Researcher: The target is cingulin from Lactococcus chungangensis: MVNRDKSADERFQYNVKIQHHEQQMDEFSHDFCRYLEQLSRTRDTLRRNFESEMSLREESRDRNAKYDSALEETQYHFRQRLRLFDEQLETGEHLRHKAMHQLDDEREQLLKERNSLPWE

The starting binder is a nanobody, numbered sequentially along its chain: EVQLVESGGGLVQAGGSLRLSCAASGSISSALAMGWYRQAPGKQRVVVASIFNSGSTDYSNSVKGRFTISRDNAKNTVYLQMNSLKPEDTAVYYCWLFTRSFNNYWGQGTQVTVSS

Here is the predicted structure of the unmutated complex.
């Protein structure tokens, strides 16, 4: 007489679901990290463009008696924009962590359901 | 495909309150998180609040204690209760959603204007 796992079909279907979920988690993590890298590159480009503009404005300083006040206001606004990018990056990394944690909790639930199947 | 429709924006005096709603249509079963971004004139769009399917919420530091995000699953709607509004809260508020496949959906936005 052949002993057979009476839950074999259900266990296989859970294993398929778990495999698909793990692949989805990998793809999600990769895509989210790419998105954050794009934000970081945008921030770096903004910094480089601002540094170039400040160099050009410094070179023309002698022609404009009001130049110092305009320069201070421009630097203030630039620093505020950089802080917003830094907040976006920090919040994005936090969201990625929470999303991955929730996806992992869903994976663990599938494992628990599979492991609760009877063996007869 | 998911469509997001915001409502509840308007003009309010500083110290006042508004409640924003975002009704989702289409296949929301794949959603992982929903929330709100805002964009002030001349600024980039920034996160305000988020809510995950688990019920977990997050808020930007500038709105903590004043804004509350919540969800009504029966109506496929997410809400943003905005209390103690300040002129610096003036922005277009966008509902957003992302899925387990990292697909992002945005509403068209609703204007919130806070006068002093």
């Amino acid at each position: 007489m052949v002993n057979r796992d009476k839950s074999a079909d259900e266990r296989f279907q859970y294993n398929v679901k778990i495999q698909h979920h793990e692949q989805q988690m990998d793809e999600f993590s990769h895509d989210f990290c790419r998105y954050l890298e794009q934000l970081s590159r945008t921030r770096d480009t903004l910094r480089r463009n601002f540094e170039s503009e400040m160099s050009l404005r410094e070179e023309s300083r002698d022609r404009n008696a009001k130049y110092d006040s305009a320069l201070e206001e421009t630097q203030y606004h630039f620093r505020q924009r950089l802080r917003l990018f830094d907040e976006q990056l920090e919040t994005g990394e936090h969201l990625r962590h929470k999303a991955m944690h929730q996806l992992d909790d869903e994976r663990e639930q599938l494992l628990k359901e599979r492991n609760s199947l009877p063996w007869e | 495909e998911v469509q997001l429709v915001e409502s509840g924006g308007g003009l309010v005096q500083a110290g006042g309150s508004l409640r924003l709603s975002c009704a989702a249509s289409g296949s929301i079963s794949s959603a992982l998180a929903m929330g709100w971004y805002r964009q002030a004139p001349g600024k980039q769009r920034v996160v305000v609040a988020s809510i995950f399917n688990s019920g977990s919420t997050d808020y930007s530091n500038s709105v903590k204690g004043r804004f509350t995000i919540s969800r009504d699953n029966a109506k496929n709607t997410v809400y943003l209760q905005m209390n103690s509004l300040k002129p610096e809260d003036t922005a277009v508020y966008y509902c957003w959603l992302f899925t387990r496949s990292f697909n992002n959906y945005w509403g068209q936005g609703t204007q919130v204007t806070v006068s002093s």

Modeller: Every structure and binding outcome here is computed, not measured.

Researcher: How does D58S/F102L in the binder change affinity for the target?

Modeller: It probably lowers it sharply. In CDR2, D58 hydrogen-bonds to target H94 and forms a salt bridge with K98, while F102 in CDR3 packs against target F28, D31, F32 and Y35. Serine gives up the charge and leucine the aromatic ring. The mutant has no reliable pose, and either change could be responsible.

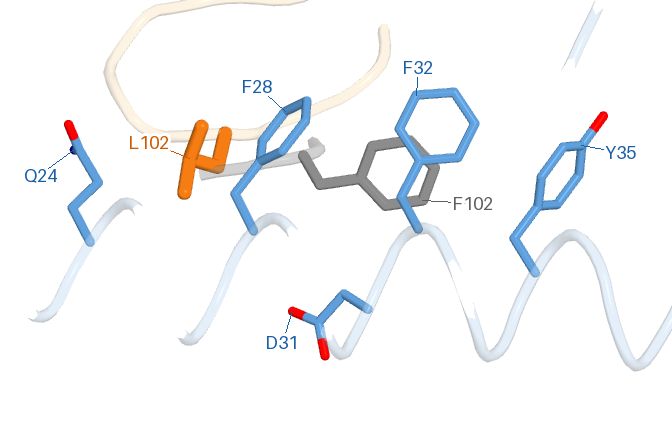
F102L overlaid on the earlier pose near target F28, D31, F32 and Y35, with the old side chain gray, the new one orange and target residues blue. The close-ups each come from a single predicted structure, whose polar contacts are dashed; the text follows the consensus of the predictions, so the two can differ.

Researcher: Does S56Q/R100S gain or lose affinity compared with the running best, still the starting design?

Modeller: It is predicted to lose a great deal. S56 in CDR2 hydrogen-bonds to target K98. R100 in CDR3 lies against target Q24 and L103 and pairs with E106. Serine has neither arginine's reach nor its charge, but with no dependable pose, glutamine's part remains unclear.

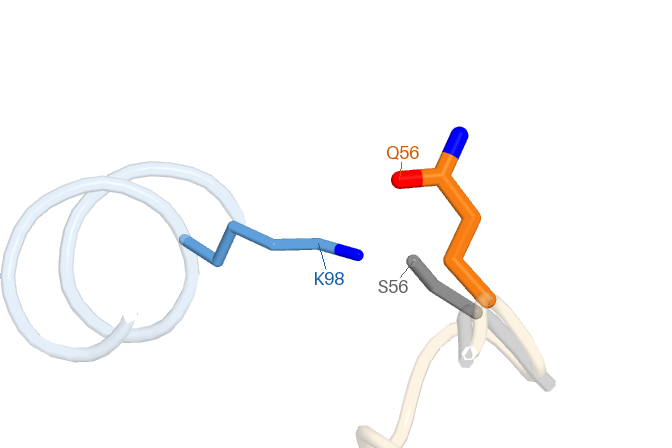
S56Q overlaid on the earlier pose beside target K98.

Researcher: Can F52Y/D58S be regarded as beneficial for engaging the target?

Modeller: No, it is predicted to be highly detrimental. F52 in CDR2 rests on target L95, K98, A99 and Q102, a partly nonpolar surface that may not suit an added hydroxyl. D58S again removes the charge facing target K98. No convincing complex emerges to separate these effects.

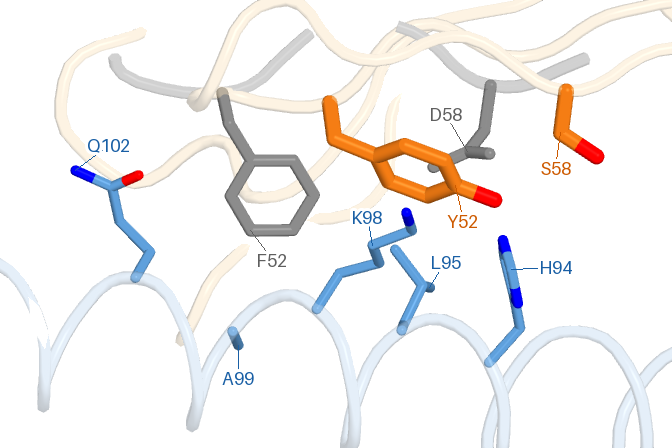
F52Y/D58S with target H94, L95, K98, A99 and Q102.

Researcher: Does the F102Y mutant lose affinity?

Modeller: Yes, the predicted loss is large, and the pose becomes uncertain. The only addition is a hydroxyl on the ring that meets target F28, D31, F32 and Y35. I infer that this site lacks either room or a hydrogen-bond partner for it.

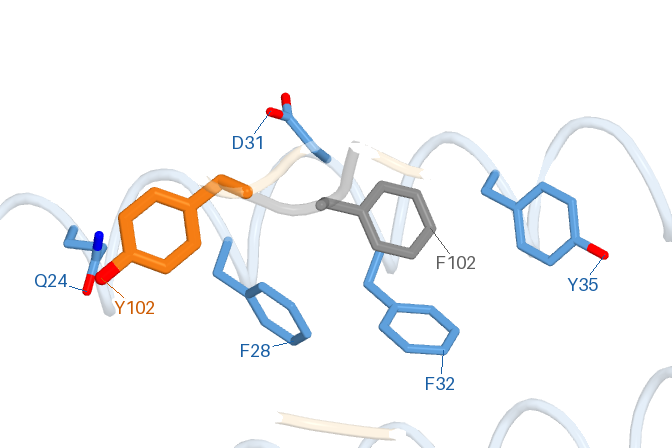
F102Y overlaid on the earlier pose near target F28, D31, F32 and Y35.

Researcher: What does F102T do to affinity?

Modeller: It probably lowers it greatly, again leaving no trustworthy pose. Threonine is short and polar, so it is unlikely to cover the target's aromatic cluster. Together with the tyrosine result, this suggests that the site favors a large, wholly nonpolar ring.

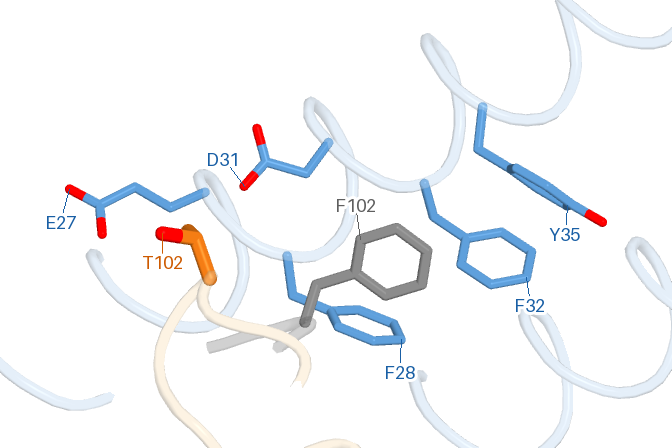
F102T with target E27, F28, D31, F32 and Y35.

Researcher: Does N53S gain or lose affinity against the running best?

Modeller: It gains predicted affinity. N53 in CDR2 only grazes target Q102, whereas serine hydrogen-bonds to it. The shorter side chain seems to put its polar group in a better place. The N53S mutant becomes the running best.

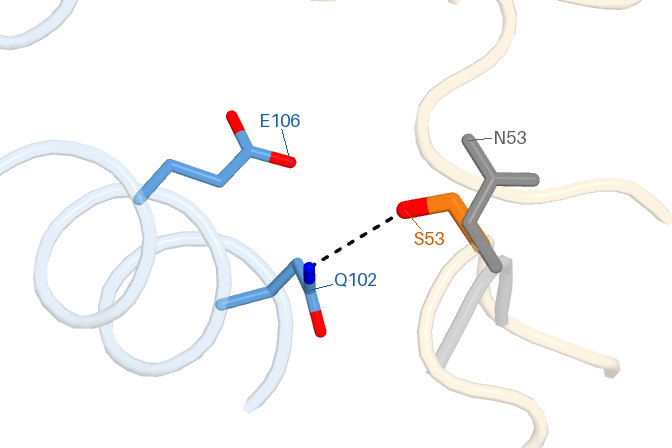
N53S with target Q102 and E106.

Researcher: Is R100H/F102I beneficial for engagement?

Modeller: No, it is expected to be very harmful. Histidine is shorter than arginine and mostly uncharged, a poor replacement in the salt bridge with target E106. Isoleucine stays nonpolar but offers no flat ring to target F28, F32 and Y35. The mutant cannot be placed with confidence.

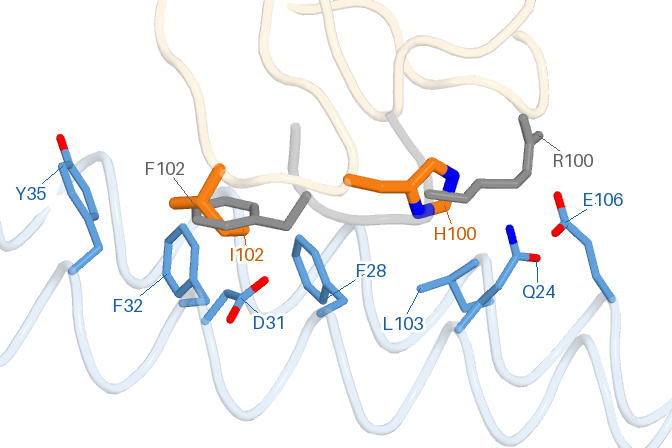
R100H/F102I with target Q24, F28, F32, Y35 and E106.

Researcher: Does L32F/F98P lose affinity?

Modeller: Yes, heavily, according to the prediction. L32 in CDR1 nestles against target F28, A99, Q102 and L103, and F98 in CDR3 meets target F28, F32 and A99. Phenylalanine may crowd the first site, and proline may distort the CDR3 backbone. Without a credible pose, both remain guesses.

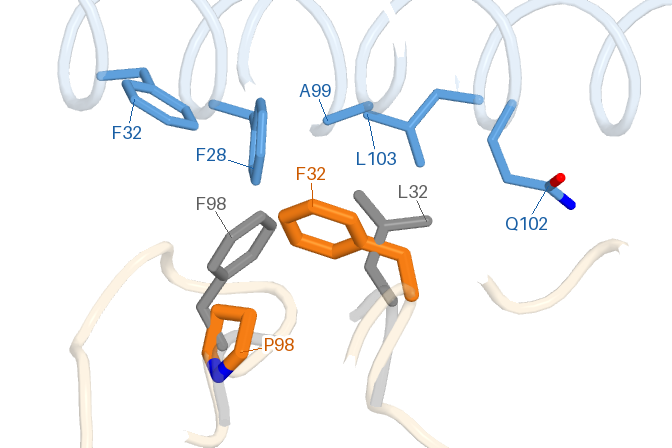
L32F/F98P overlaid on the earlier pose near target F28, F32, A99, Q102 and L103.

Researcher: How does F98V/S101Y change affinity?

Modeller: It probably lowers it steeply. Valine shortens the side chain that reaches target F28, F32 and A99. Tyrosine adds bulk in CDR3 where S101 merely brushes target Q24, F28 and D31. No pose is firm enough to show which matters.

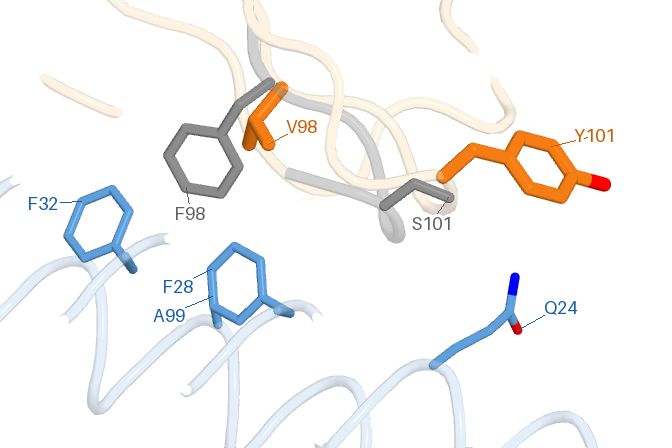
F98V/S101Y with target Q24, F28, F32 and A99.

Researcher: Compared with the running best, does F52L/R100Q gain or lose?

Modeller: It loses much of its predicted affinity. Leucine offers less surface than F52 to target L95, K98 and A99. Glutamine can hydrogen-bond but cannot form R100's salt bridge with target E106. The binding mode is unresolved, so either could contribute.

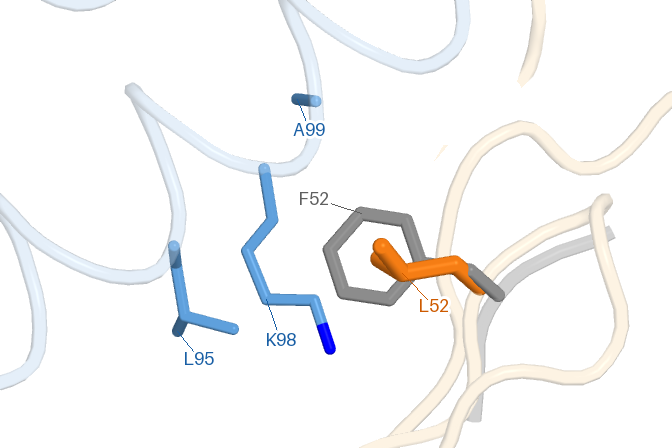
F52L overlaid on the earlier pose near target L95, K98 and A99.

Researcher: Can F98Y/R100N be considered helpful?

Modeller: No, the modelled effect is strongly detrimental, with no secure pose. Tyrosine brings a hydroxyl to the nonpolar patch of target F28, F32 and A99. Asparagine removes the charge facing target E106, along with much of the length that lies against Q24 and L103.

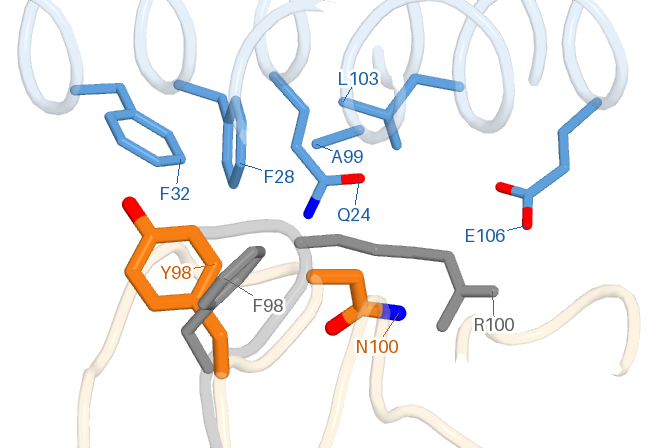
F98Y/R100N overlaid on the earlier pose near target F28, F32, A99, L103 and E106.

Researcher: Does A33V/S54L lose affinity?

Modeller: No, it is predicted to gain. A33 in CDR1 has no consistent contact, and valine just reaches target L95. In CDR2, S54 trades a hydrogen bond to target Q102 for leucine packing against Q102, D105 and E106. Even polar residues have carbon stems that leucine can cover. That looks like the larger change, though neither substitution is isolated. Both join N53S in the running best.

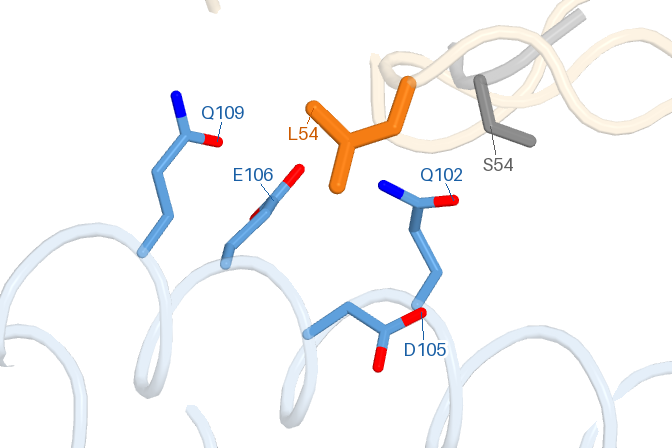
S54L with target Q102, D105, E106 and Q109.

Researcher: How does S56D/F102V affect affinity?

Modeller: It probably lowers it considerably. S56 by now only skims target K98 and Q102, and aspartate gains a salt bridge with K98. V102 meets the same target residues as phenylalanine, presumably over less area. Elsewhere, S53 loses its hydrogen bond to target Q102, framework Q44 stops packing on target L84, and D58 on target H94. The new charge pair evidently does not offset the losses.

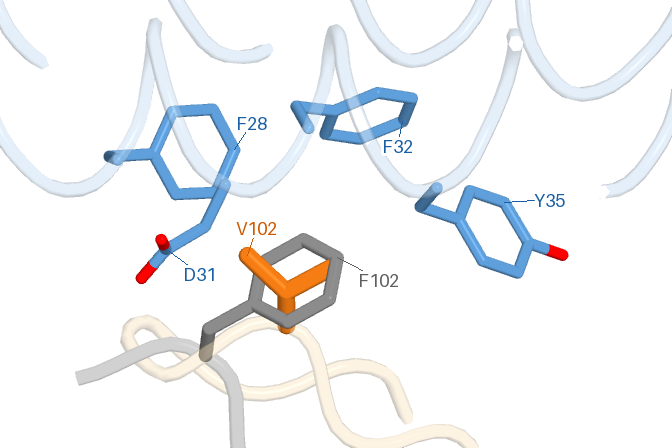
F102V with target F28, D31, F32 and Y35.

Researcher: Does S53Q/D58S gain or lose relative to the running best?

Modeller: It loses badly in the prediction, with no well-defined pose. S53 now hydrogen-bonds to target Q102 and E106, and glutamine may be too long for that spot. D58 hydrogen-bonds to target H94 and lies against H94 and K98, which serine may not reach.

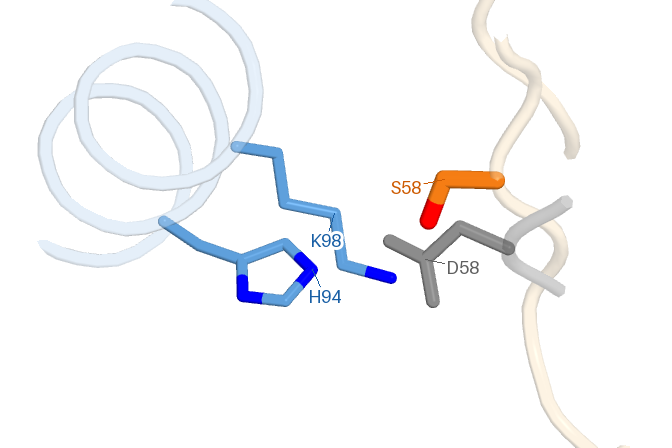
D58S with target H94 and K98.

Researcher: Is L32A/F102V good for engagement?

Modeller: No, it is predicted to be severely detrimental. Alanine keeps target F28 and L103 but loses A99 and Q102, while valine hardly reaches target D31 and leaves the aromatic cluster. The binder shifts. Some contacts appear, including a hydrogen bond from S56 to target Q102, but S53 loses its own to that residue and F98 leaves target L95. Shrinking both side chains seems to unseat the binder.

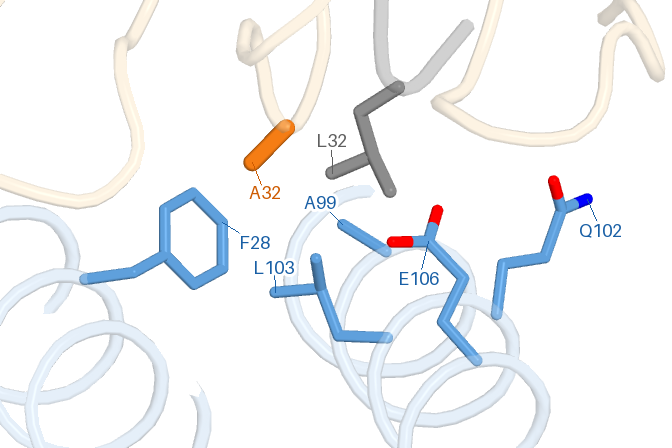
L32A with target F28, A99, Q102, L103 and E106.

Researcher: Does D58H/R100V lose affinity?

Modeller: Yes, a large loss is predicted. Histidine puts a neutral or positive ring where aspartate suits target H94 and K98, and valine cannot pair with target E106. The pose is too uncertain to apportion the loss.

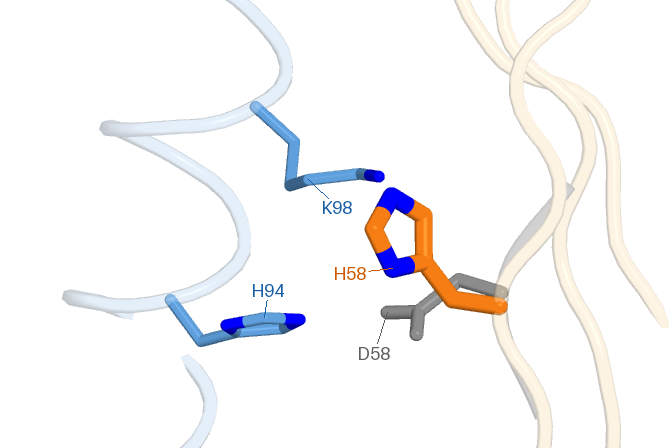
D58H overlaid on the earlier pose beside target H94 and K98.

Researcher: How does L32Q/S56Y change affinity?

Modeller: It probably reduces it drastically. Glutamine brings a polar amide to leucine's place among target F28, A99 and L103, where shedding water would be costly. Tyrosine adds a large ring near target K98 and Q102. Neither explanation can be checked against a reliable pose.

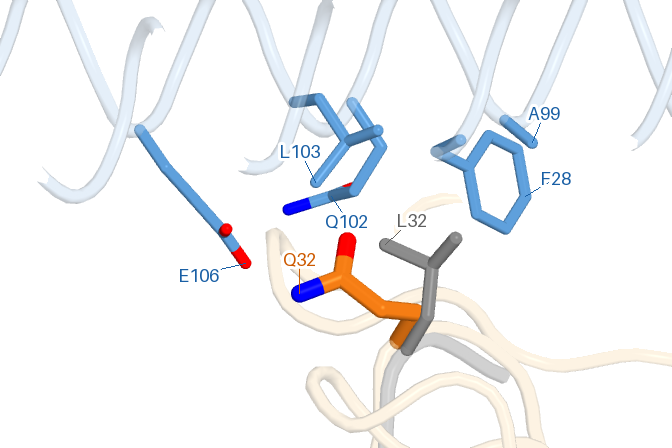
L32Q overlaid on the earlier pose near target F28, A99, Q102 and L103.

Researcher: Does F98L/S101H gain or lose against the running best?

Modeller: It gains predicted affinity. F98 packs against target F28, F32 and L95, while leucine keeps only F28. S101 has no lasting contact at this stage, and histidine lightly touches target Q24 and D31. S56 also gains a hydrogen bond to target Q102. These contacts do not clearly explain the gain, and neither substitution can take the credit alone. Both enter the running best.

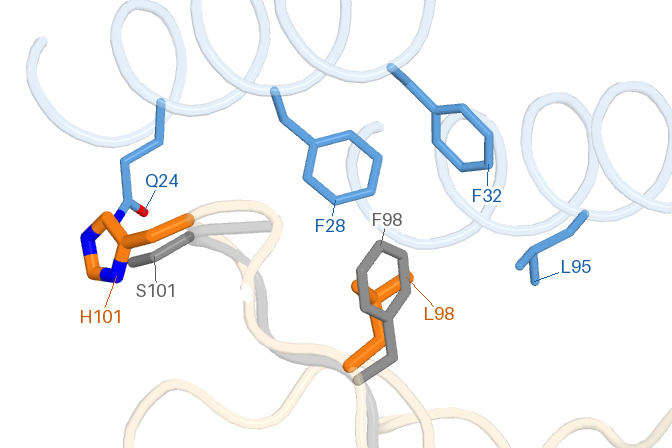
F98L/S101H with target Q24, F28, F32 and L95.

Researcher: Can F52Y/L54Y be regarded as beneficial?

Modeller: No, it is predicted to be detrimental, though less so than the earlier losses. Y52 keeps target K98 and Q102 but loses the nonpolar L95 and A99. Y54 covers target Q102, D105 and E106, as leucine does. S56 loses its hydrogen bond to target Q102, and Q44 its packing on target Q88. The contacts point toward position 52, without proving it.

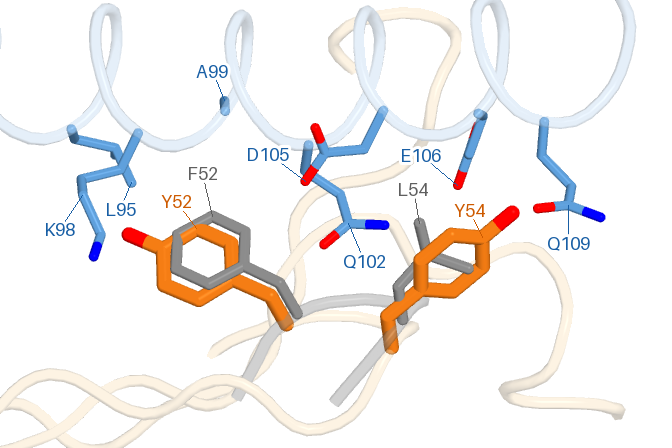
F52Y/L54Y with target L95, K98, A99, Q102, D105 and E106.

Researcher: Which design is best overall?

Modeller: The one carrying A33V/N53S/S54L/F98L/S101H. It has a confidently modelled interface and is predicted to bind far better than the starting design: EVQLVESGGGLVQAGGSLRLSCAASGSISSALVMGWYRQAPGKQRVVVASIFSLGSTDYSNSVKGRFTISRDNAKNTVYLQMNSLKPEDTAVYYCWLLTRHFNNYWGQGTQVTVSS

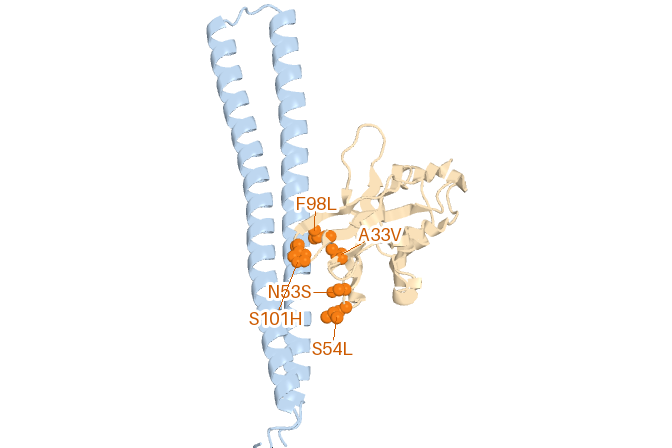
The whole final complex, with the target pale blue, the binder pale orange and side chains that differ from the start as orange spheres.

Researcher: What does this target want from a binder?

Modeller: The predictions favor nonpolar coverage of its helical surface, bordered by well-placed polar groups. The clearest preference is phenylalanine at binder position 102, against target F28, D31, F32 and Y35. Binder L32 and L98 also cover target F28, while F52 and W96 cover target L95. From the framework, Q44 rests on target L84 and Q88, and V47 on target T91.

Around target Q102, the predictions favor small hydrogen-bonding serines at binder positions 53 and 56, with leucine at 54 extending over target D105 and E106. They also favor keeping R100 opposite target E106 and D58 beside target H94 and K98. Every mutant replacing R100, D58, L32 or F52 fares worse, though always with a second substitution, so those preferences are less certain.

The predictions argue against shrinking the side chains at 32, 52 or 102, putting polar groups into the nonpolar patches, and removing the charges at 58 and 100. Position 98 can be smaller, at least as leucine alongside H101.